The binder covers a patch of helices and adjoining loop on a SiaC family regulatory phosphoprotein domain-containing protein from Stappiaceae. Methionines and aromatic rings share this surface with small polar residues and charged, mostly acidic, side chains.

The target sequence is: MTDTSLKIEATSRSPEVHLDAANGTLSMSGESYPEDASAFFGPVFQAVAEHVAASDGQALTVEMRFIYFNSSSAKAIMNLFQMLEEAAEDGKTITINWYFDPEDDMMEEMGEDFAEDFEHATFNLKPETEDA

The starting 90-residue minibinder is: SYERRMETFKVQKIFVFIIFFLIRQFIKSPKIKKALNDAIAIVKNPNVTVAQIIKAAEDILEATKGADHPQVVLARKNLRESVEELKKLQ

Structure prediction before any mutation:
Amino acid sequence: MTDTSLKIEATSRSPEVHLDAANGTLSMSGESYPEDASAFFGPVFQAVAEHVAASDGQALTVEMRFIYFNSSSAKAIMNLFQMLEEAAEDGKTITINWYFDPEDDMMEEMGEDFAEDFEHATFNLKPETEDA
Amino acid sequence: SYERRMETFKVQKIFVFIIFFLIRQFIKSPKIKKALNDAIAIVKNPNVTVAQIIKAAEDILEATKGADHPQVVLARKNLRESVEELKKLQ
Repeated sequence: MTDTSLKIEATSRSPEVHLDAANGTLSMSGESYPEDASAFFGPVFQAVAEHVAASDGQALTVEMRFIYFNSSSAKAIMNLFQMLEEAAEDGKTITINWYFDPEDDMMEEMGEDFAEDFEHATFNLKPETEDA
Repeated sequence: SYERRMETFKVQKIFVFIIFFLIRQFIKSPKIKKALNDAIAIVKNPNVTVAQIIKAAEDILEATKGADHPQVVLARKNLRESVEELKKLQ
């Protein structure tokens, strides 16, 4: 039994992160403006890279539910997406689901722009509907 | 190499227009918002050049000079760094 999962609890400045290696899922949610984005995201990047490298086919489904992220977090997210696209180019099955509030024009536009960069990974734009 | 330079160009281009979106979130001035929208359109043009991206980024740095919102200050720092990387391609 392999336990390569990673779980980071959300704070007021940093997202919740959960890598479930057994199920091949990564979720990130909340707001991201940590004082040191490299220190926060470095371990996340490393854990995801190790998981994807160890996988034989179906590698990862990613659930992205950001409310907001600052520009340093944006750089880290772009680096993660580049690693995942490279893995998909190498034959891994990678799916990225970008969830956004349809009233949040910025998050929708960013998702649309990210989606244009993926030729091998599947990148889905997922408008979230609020409960009535 | 040529391929490495093209990858750098693509990465920096994408990062620049994401930074423009992030700055726009905190700008209340209609004039500065219009400048940001114009800069975004320039950078999203499929035929955009390195020089045009640098110019667009420098115009936004000038238009947002004196902004004191912490996230705008951070984004402007990251934008200056991206301009320096792009200048290496010239």

The binder's first helix lies across target Met78, Met110 and Phe114, while its fourth helix meets target Asn70 and Ser71. All structures and outcomes here come from computational prediction and assessment of the interface, and none is measured.

What does F21H do in the binder's first helix? Computed binding stays about level, so the start remains the running best. Phenylalanine rests against target Glu109 and Met110, and histidine against Met106 and Glu109, apparently an even exchange between largely neutral rings.

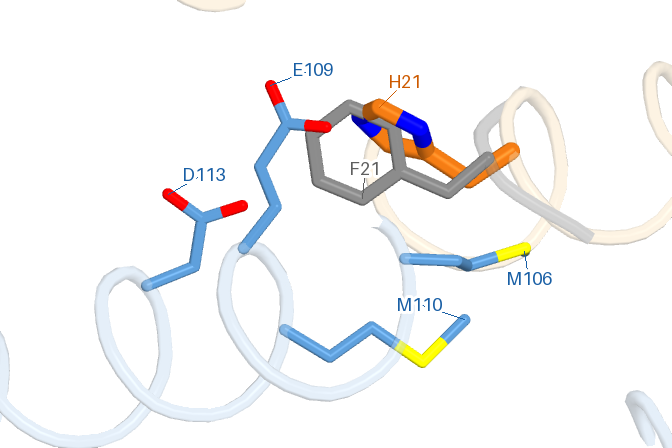
F21H is shown with the old side chain in gray, the new in orange, and target Met106, Glu109, Met110 and Asp113 in blue. Only one of the repeated predictions is pictured each time, with dashes for its possible hydrogen bonds; the discussion ignores those that don't recur across predictions.

How do L74V and A75I fare together in the fourth helix? The modelled interface deteriorates, and the pair is dropped. Binder Leu74 originally leans on target Asn70, and binder Ala75 grazes target Ser71. The mutant cannot be placed reliably, so the cause is uncertain.

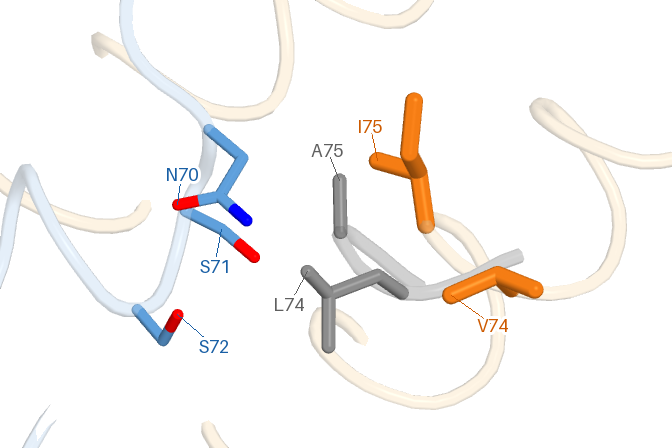
L74V and A75I appear with target Asn70, Ser71 and Ser72.

What about F21K? Predicted affinity increases greatly, making this mutant the running best. Where the ring offered only packing, lysine forms salt bridges with target Glu109 and Asp113. Positive charge probably suits this acidic stretch, which would also explain why the mostly uncharged histidine gains nothing.

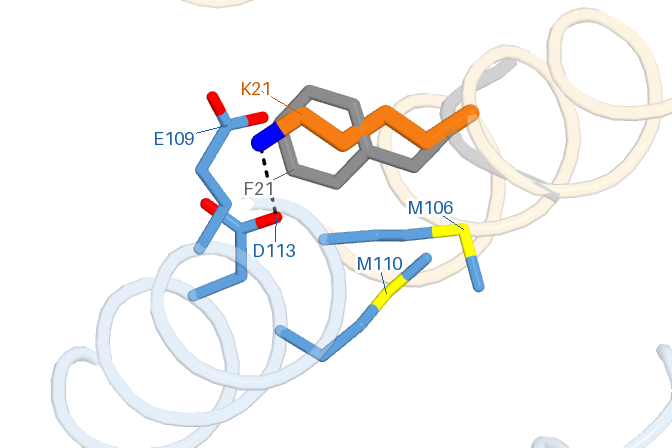
F21K faces target Met106, Glu109, Met110 and Asp113.

What follows from Q71H in the fourth helix? Computed binding goes down, and glutamine stays. Its hydrogen bond to target Asn70 gives way to histidine packing against target Tyr68, which seems insufficient compensation.

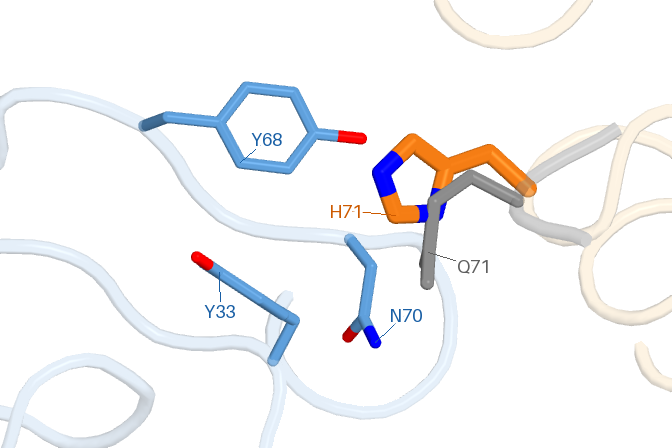
Q71H is drawn beside target Tyr33, Tyr68 and Asn70.

How does the first helix take V11K? The modelled interface improves, and the replacement joins the running best. Valine hardly reaches target Met78 and Gln82, whereas lysine hydrogen-bonds to target Asn79 and Gln82. Its length and polar tip plausibly make the difference.

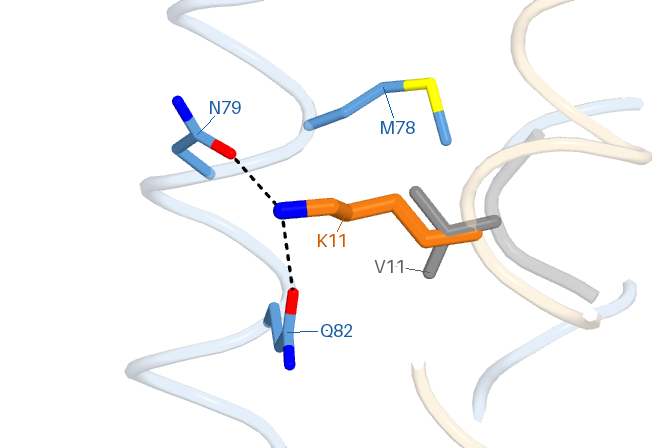
V11K appears with target Met78, Asn79 and Gln82.

What happens with L22Y, further along that helix? The mutant is predicted to bind far more weakly and is set aside. Leucine sits against target Ser71, Met106 and Met110. Tyrosine hydrogen-bonds to target Tyr68 and the Phe69 backbone but leaves Met110, and binder Lys11 loses its hydrogen bonds. The larger ring may displace the helix.

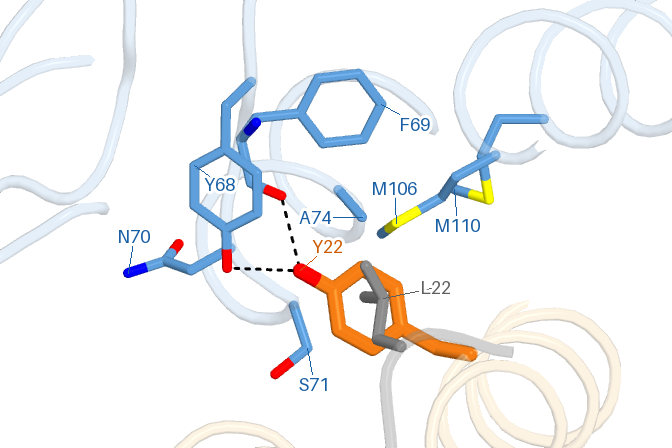
L22Y is shown among target Tyr68, Phe69, Ser71, Met106 and Met110.

And I14Y with R24W, both in the first helix? Predicted affinity decreases sharply, so neither is kept. Tyrosine retains isoleucine's contacts with target Met78 and Asp117 and adds hydrogen bonds to the backbone of Asp113 and Phe114. Tryptophan, however, gives up arginine's salt bridge to target Glu109 and finds no lasting partner, while binder Lys10 loses its bridge to target Glu119. Either replacement could be responsible.

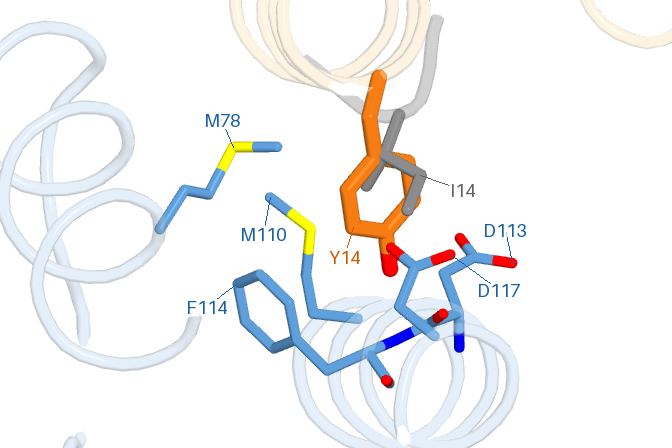
I14Y is drawn with target Met78, Asp113, Phe114 and Asp117.

What does I18Y bring to the middle of the interface? It is predicted to be severely damaging, and isoleucine stays. Isoleucine nestles against target Met110, Asp113 and Phe114, while tyrosine reaches toward target Ala74 and Met106 and hydrogen-bonds to the Phe69 backbone. Salt bridges from binder Lys10 to target Glu119 and binder Lys21 to target Asp113 disappear, suggesting that the ring fits only at its neighbours' expense.

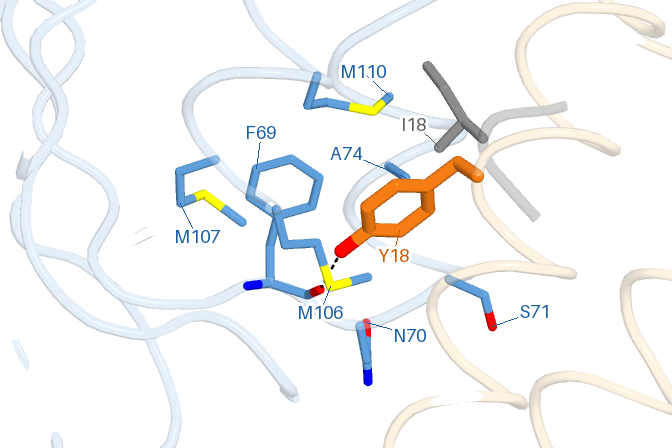
I18Y appears among target Phe69, Ala74, Met106 and Met110.

Where do E7V and F15L take the first helix? Computed binding goes up substantially, and both enter the running best. Binder Glu7 lies near the like charge of target Glu86; valine removes that likely repulsion and touches target Gln82. Leucine keeps phenylalanine's contacts with target Ala74 and Lys75, though not Met78. This mutant alone cannot divide the credit.

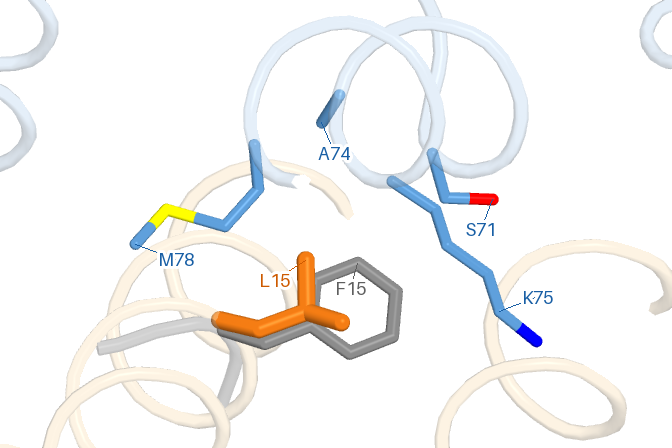
F15L is shown with target Ser71, Ala74, Lys75 and Met78.

What comes of I19Y and Q25L in the same helix? Predicted affinity increases, and both are carried forward. Tyrosine settles against target Ser71, which isoleucine only brushes, and leucine adds target Tyr68 to glutamine's contact with Met106. Fuller packing at either site could account for the gain.

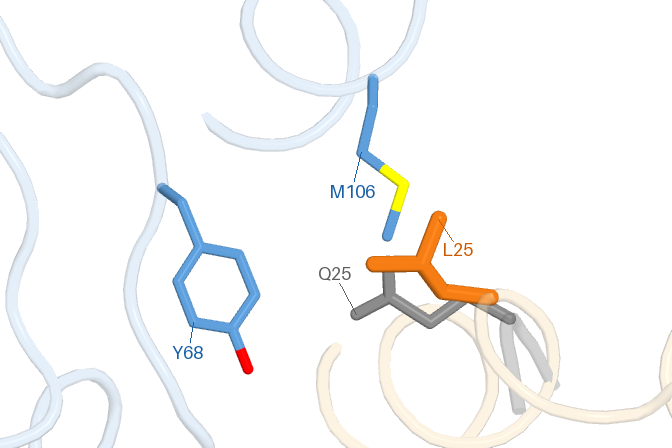
Q25L lies beside target Tyr68 and Met106.

What if L15F restores the original ring? The modelled interface deteriorates markedly, so leucine remains. Both side chains touch target Lys75 and Met78, so their own contacts do not explain this. Binder Lys10 parts from target Glu119 and binder Ile14 from target Glu116, hinting that the extra bulk shifts the helix.

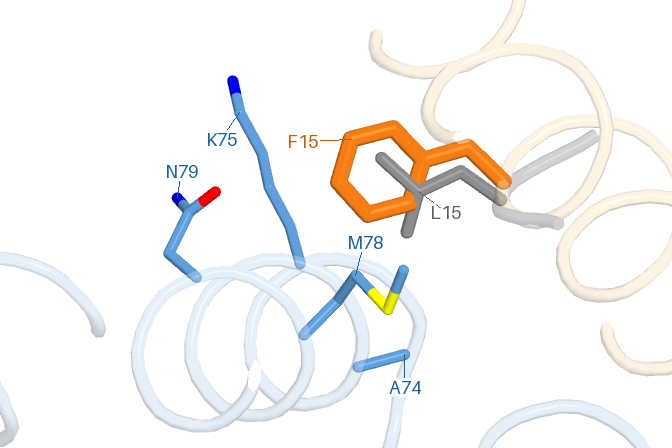
L15F is drawn against target Ala74, Lys75, Met78 and Asn79.

How does K21R compare? It is predicted to be tolerated, with no clear gain, and the running best keeps lysine. Arginine makes the same salt bridges to target Glu109 and Asp113, supporting the idea that charge matters most here.

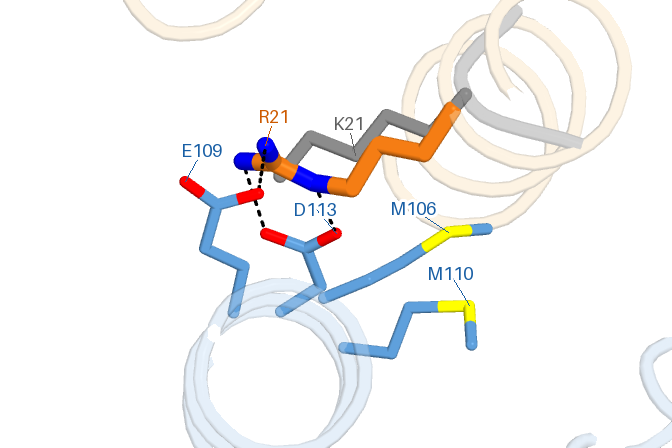
K21R appears with target Met106, Glu109, Met110 and Asp113.

What is the effect of I14M in the first helix with L74K in the fourth? Computed binding goes down, and both are discarded. Methionine keeps target Met78 but trades Glu116 and Asp117 for Asp113, and binder Lys10 loses its salt bridge. Binder Lys74, like the leucine before it, only skims the target. The contacts point toward position 14 without isolating it.

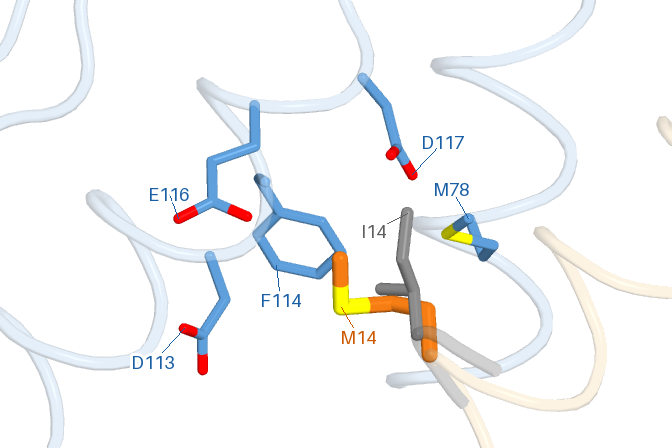
I14M is shown among target Met78, Asp113, Glu116 and Asp117.

How does Q71H behave on the present running best? Predicted affinity is essentially unchanged, and glutamine is retained. Histidine again forfeits the hydrogen bond to target Asn70, but now lies against target Tyr33 and Tyr68 and hydrogen-bonds to the latter. That substitute bond may be why it breaks even this time.

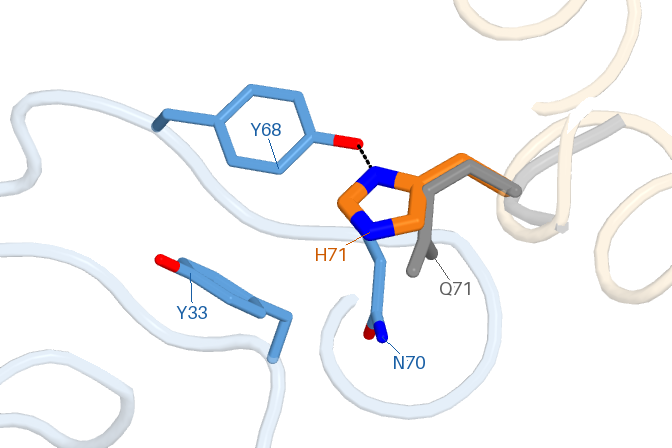
Q71H sits near target Tyr33, Tyr68 and Asn70.

What does I14W do on its own? The mutant is predicted to bind much more weakly and is dropped. Tryptophan touches target Met78 and Phe114 but abandons Glu116 and Asp117. Binder Ile18 loses target Asp113 and Phe114, and binder Lys10 its salt bridge, as though the large ring props the surfaces apart.

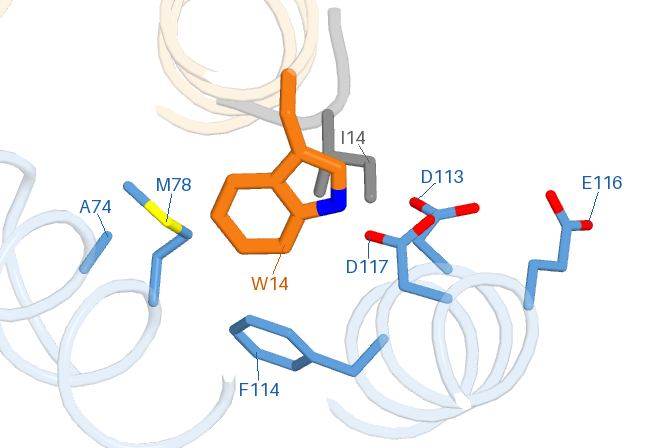
I14W is drawn with target Met78, Phe114, Glu116 and Asp117.

And I14V together with Y19Q? Predicted affinity decreases, leaving the running best unchanged. Valine holds target Met78 but exchanges Glu116 and Asp117 for Asp113, while glutamine scarcely reaches tyrosine's partner, target Ser71. The backbone of binder Ala75 also loses its hydrogen bond to that serine. Looser packing at either position may be the cause.

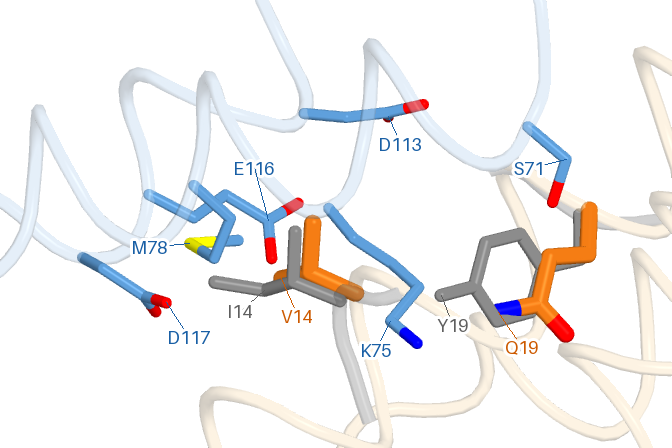
I14V and Y19Q appear with target Ser71, Met78, Asp113, Glu116 and Asp117.

How does the fourth helix respond to N78R? Computed binding goes down steeply, and asparagine stays. Its compact amide hydrogen-bonds to target Ser71, Ser72 and Lys75. A long, positive arginine might fit poorly beside that lysine, but the mutant has no dependable modelled placement to confirm this.

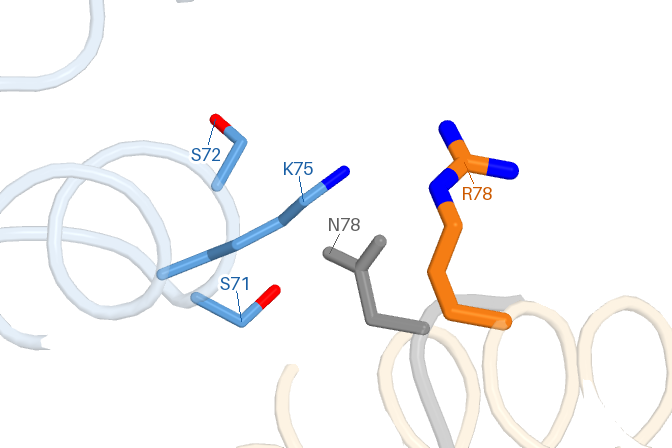
N78R is shown beside target Ser71, Ser72 and Lys75.

What results when L15F is paired with F17L in the first helix? The modelled interface deteriorates, and neither is adopted. Binder position 15 still touches target Lys75 and Met78, and position 17 still touches target Asp113. Binder Asn78 loses its hydrogen bond to target Ser72, but otherwise the contacts explain little.

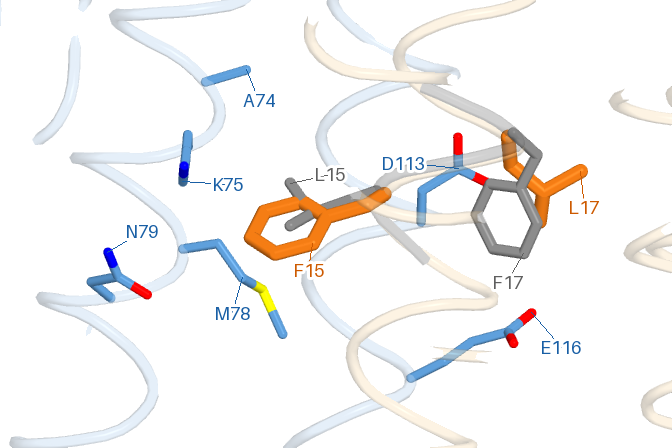
L15F and F17L are drawn with target Lys75, Met78 and Asp113.

The best design overall carries E7V, V11K, F15L, I19Y, F21K and Q25L. Its interface is modelled with confidence, and it is predicted to bind far more tightly than the start.

Its sequence is: SYERRMVTFKKQKILVFIYFKLIRLFIKSPKIKKALNDAIAIVKNPNVTVAQIIKAAEDILEATKGADHPQVVLARKNLRESVEELKKLQ

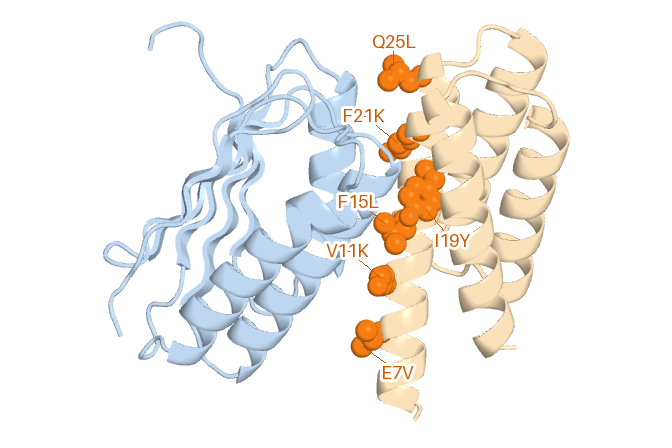
The whole final complex shows the target in pale blue and the binder in pale orange, with side chains that differ from the start as orange spheres.

What, then, does this target want from a binder? The predictions favor a first helix with medium-sized aliphatic side chains, Ile14, Leu15, Ile18 and Leu22, over the surface around target Met78 and Met110. They favor positive charge at binder positions 10, 21 and 24, facing target Glu119, Glu109 and Asp113, with lysine or arginine serving about equally at 21. A long hydrogen-bond donor suits binder position 11. Binder Val7, Tyr19 and Leu25 extend the packing, although each is supported only as part of a pair. On the fourth helix, binder Gln71 and Asn78 supply hydrogen bonds around target Asn70 and Ser71.

The predictions disfavor aromatic rings at binder positions 14, 15, 18 and 22, arginine at 78, and possibly an acid at 7 near target Glu86. In these models, a new hydrogen bond is a poor bargain when it comes with lost packing and polar contacts along the rest of the helix.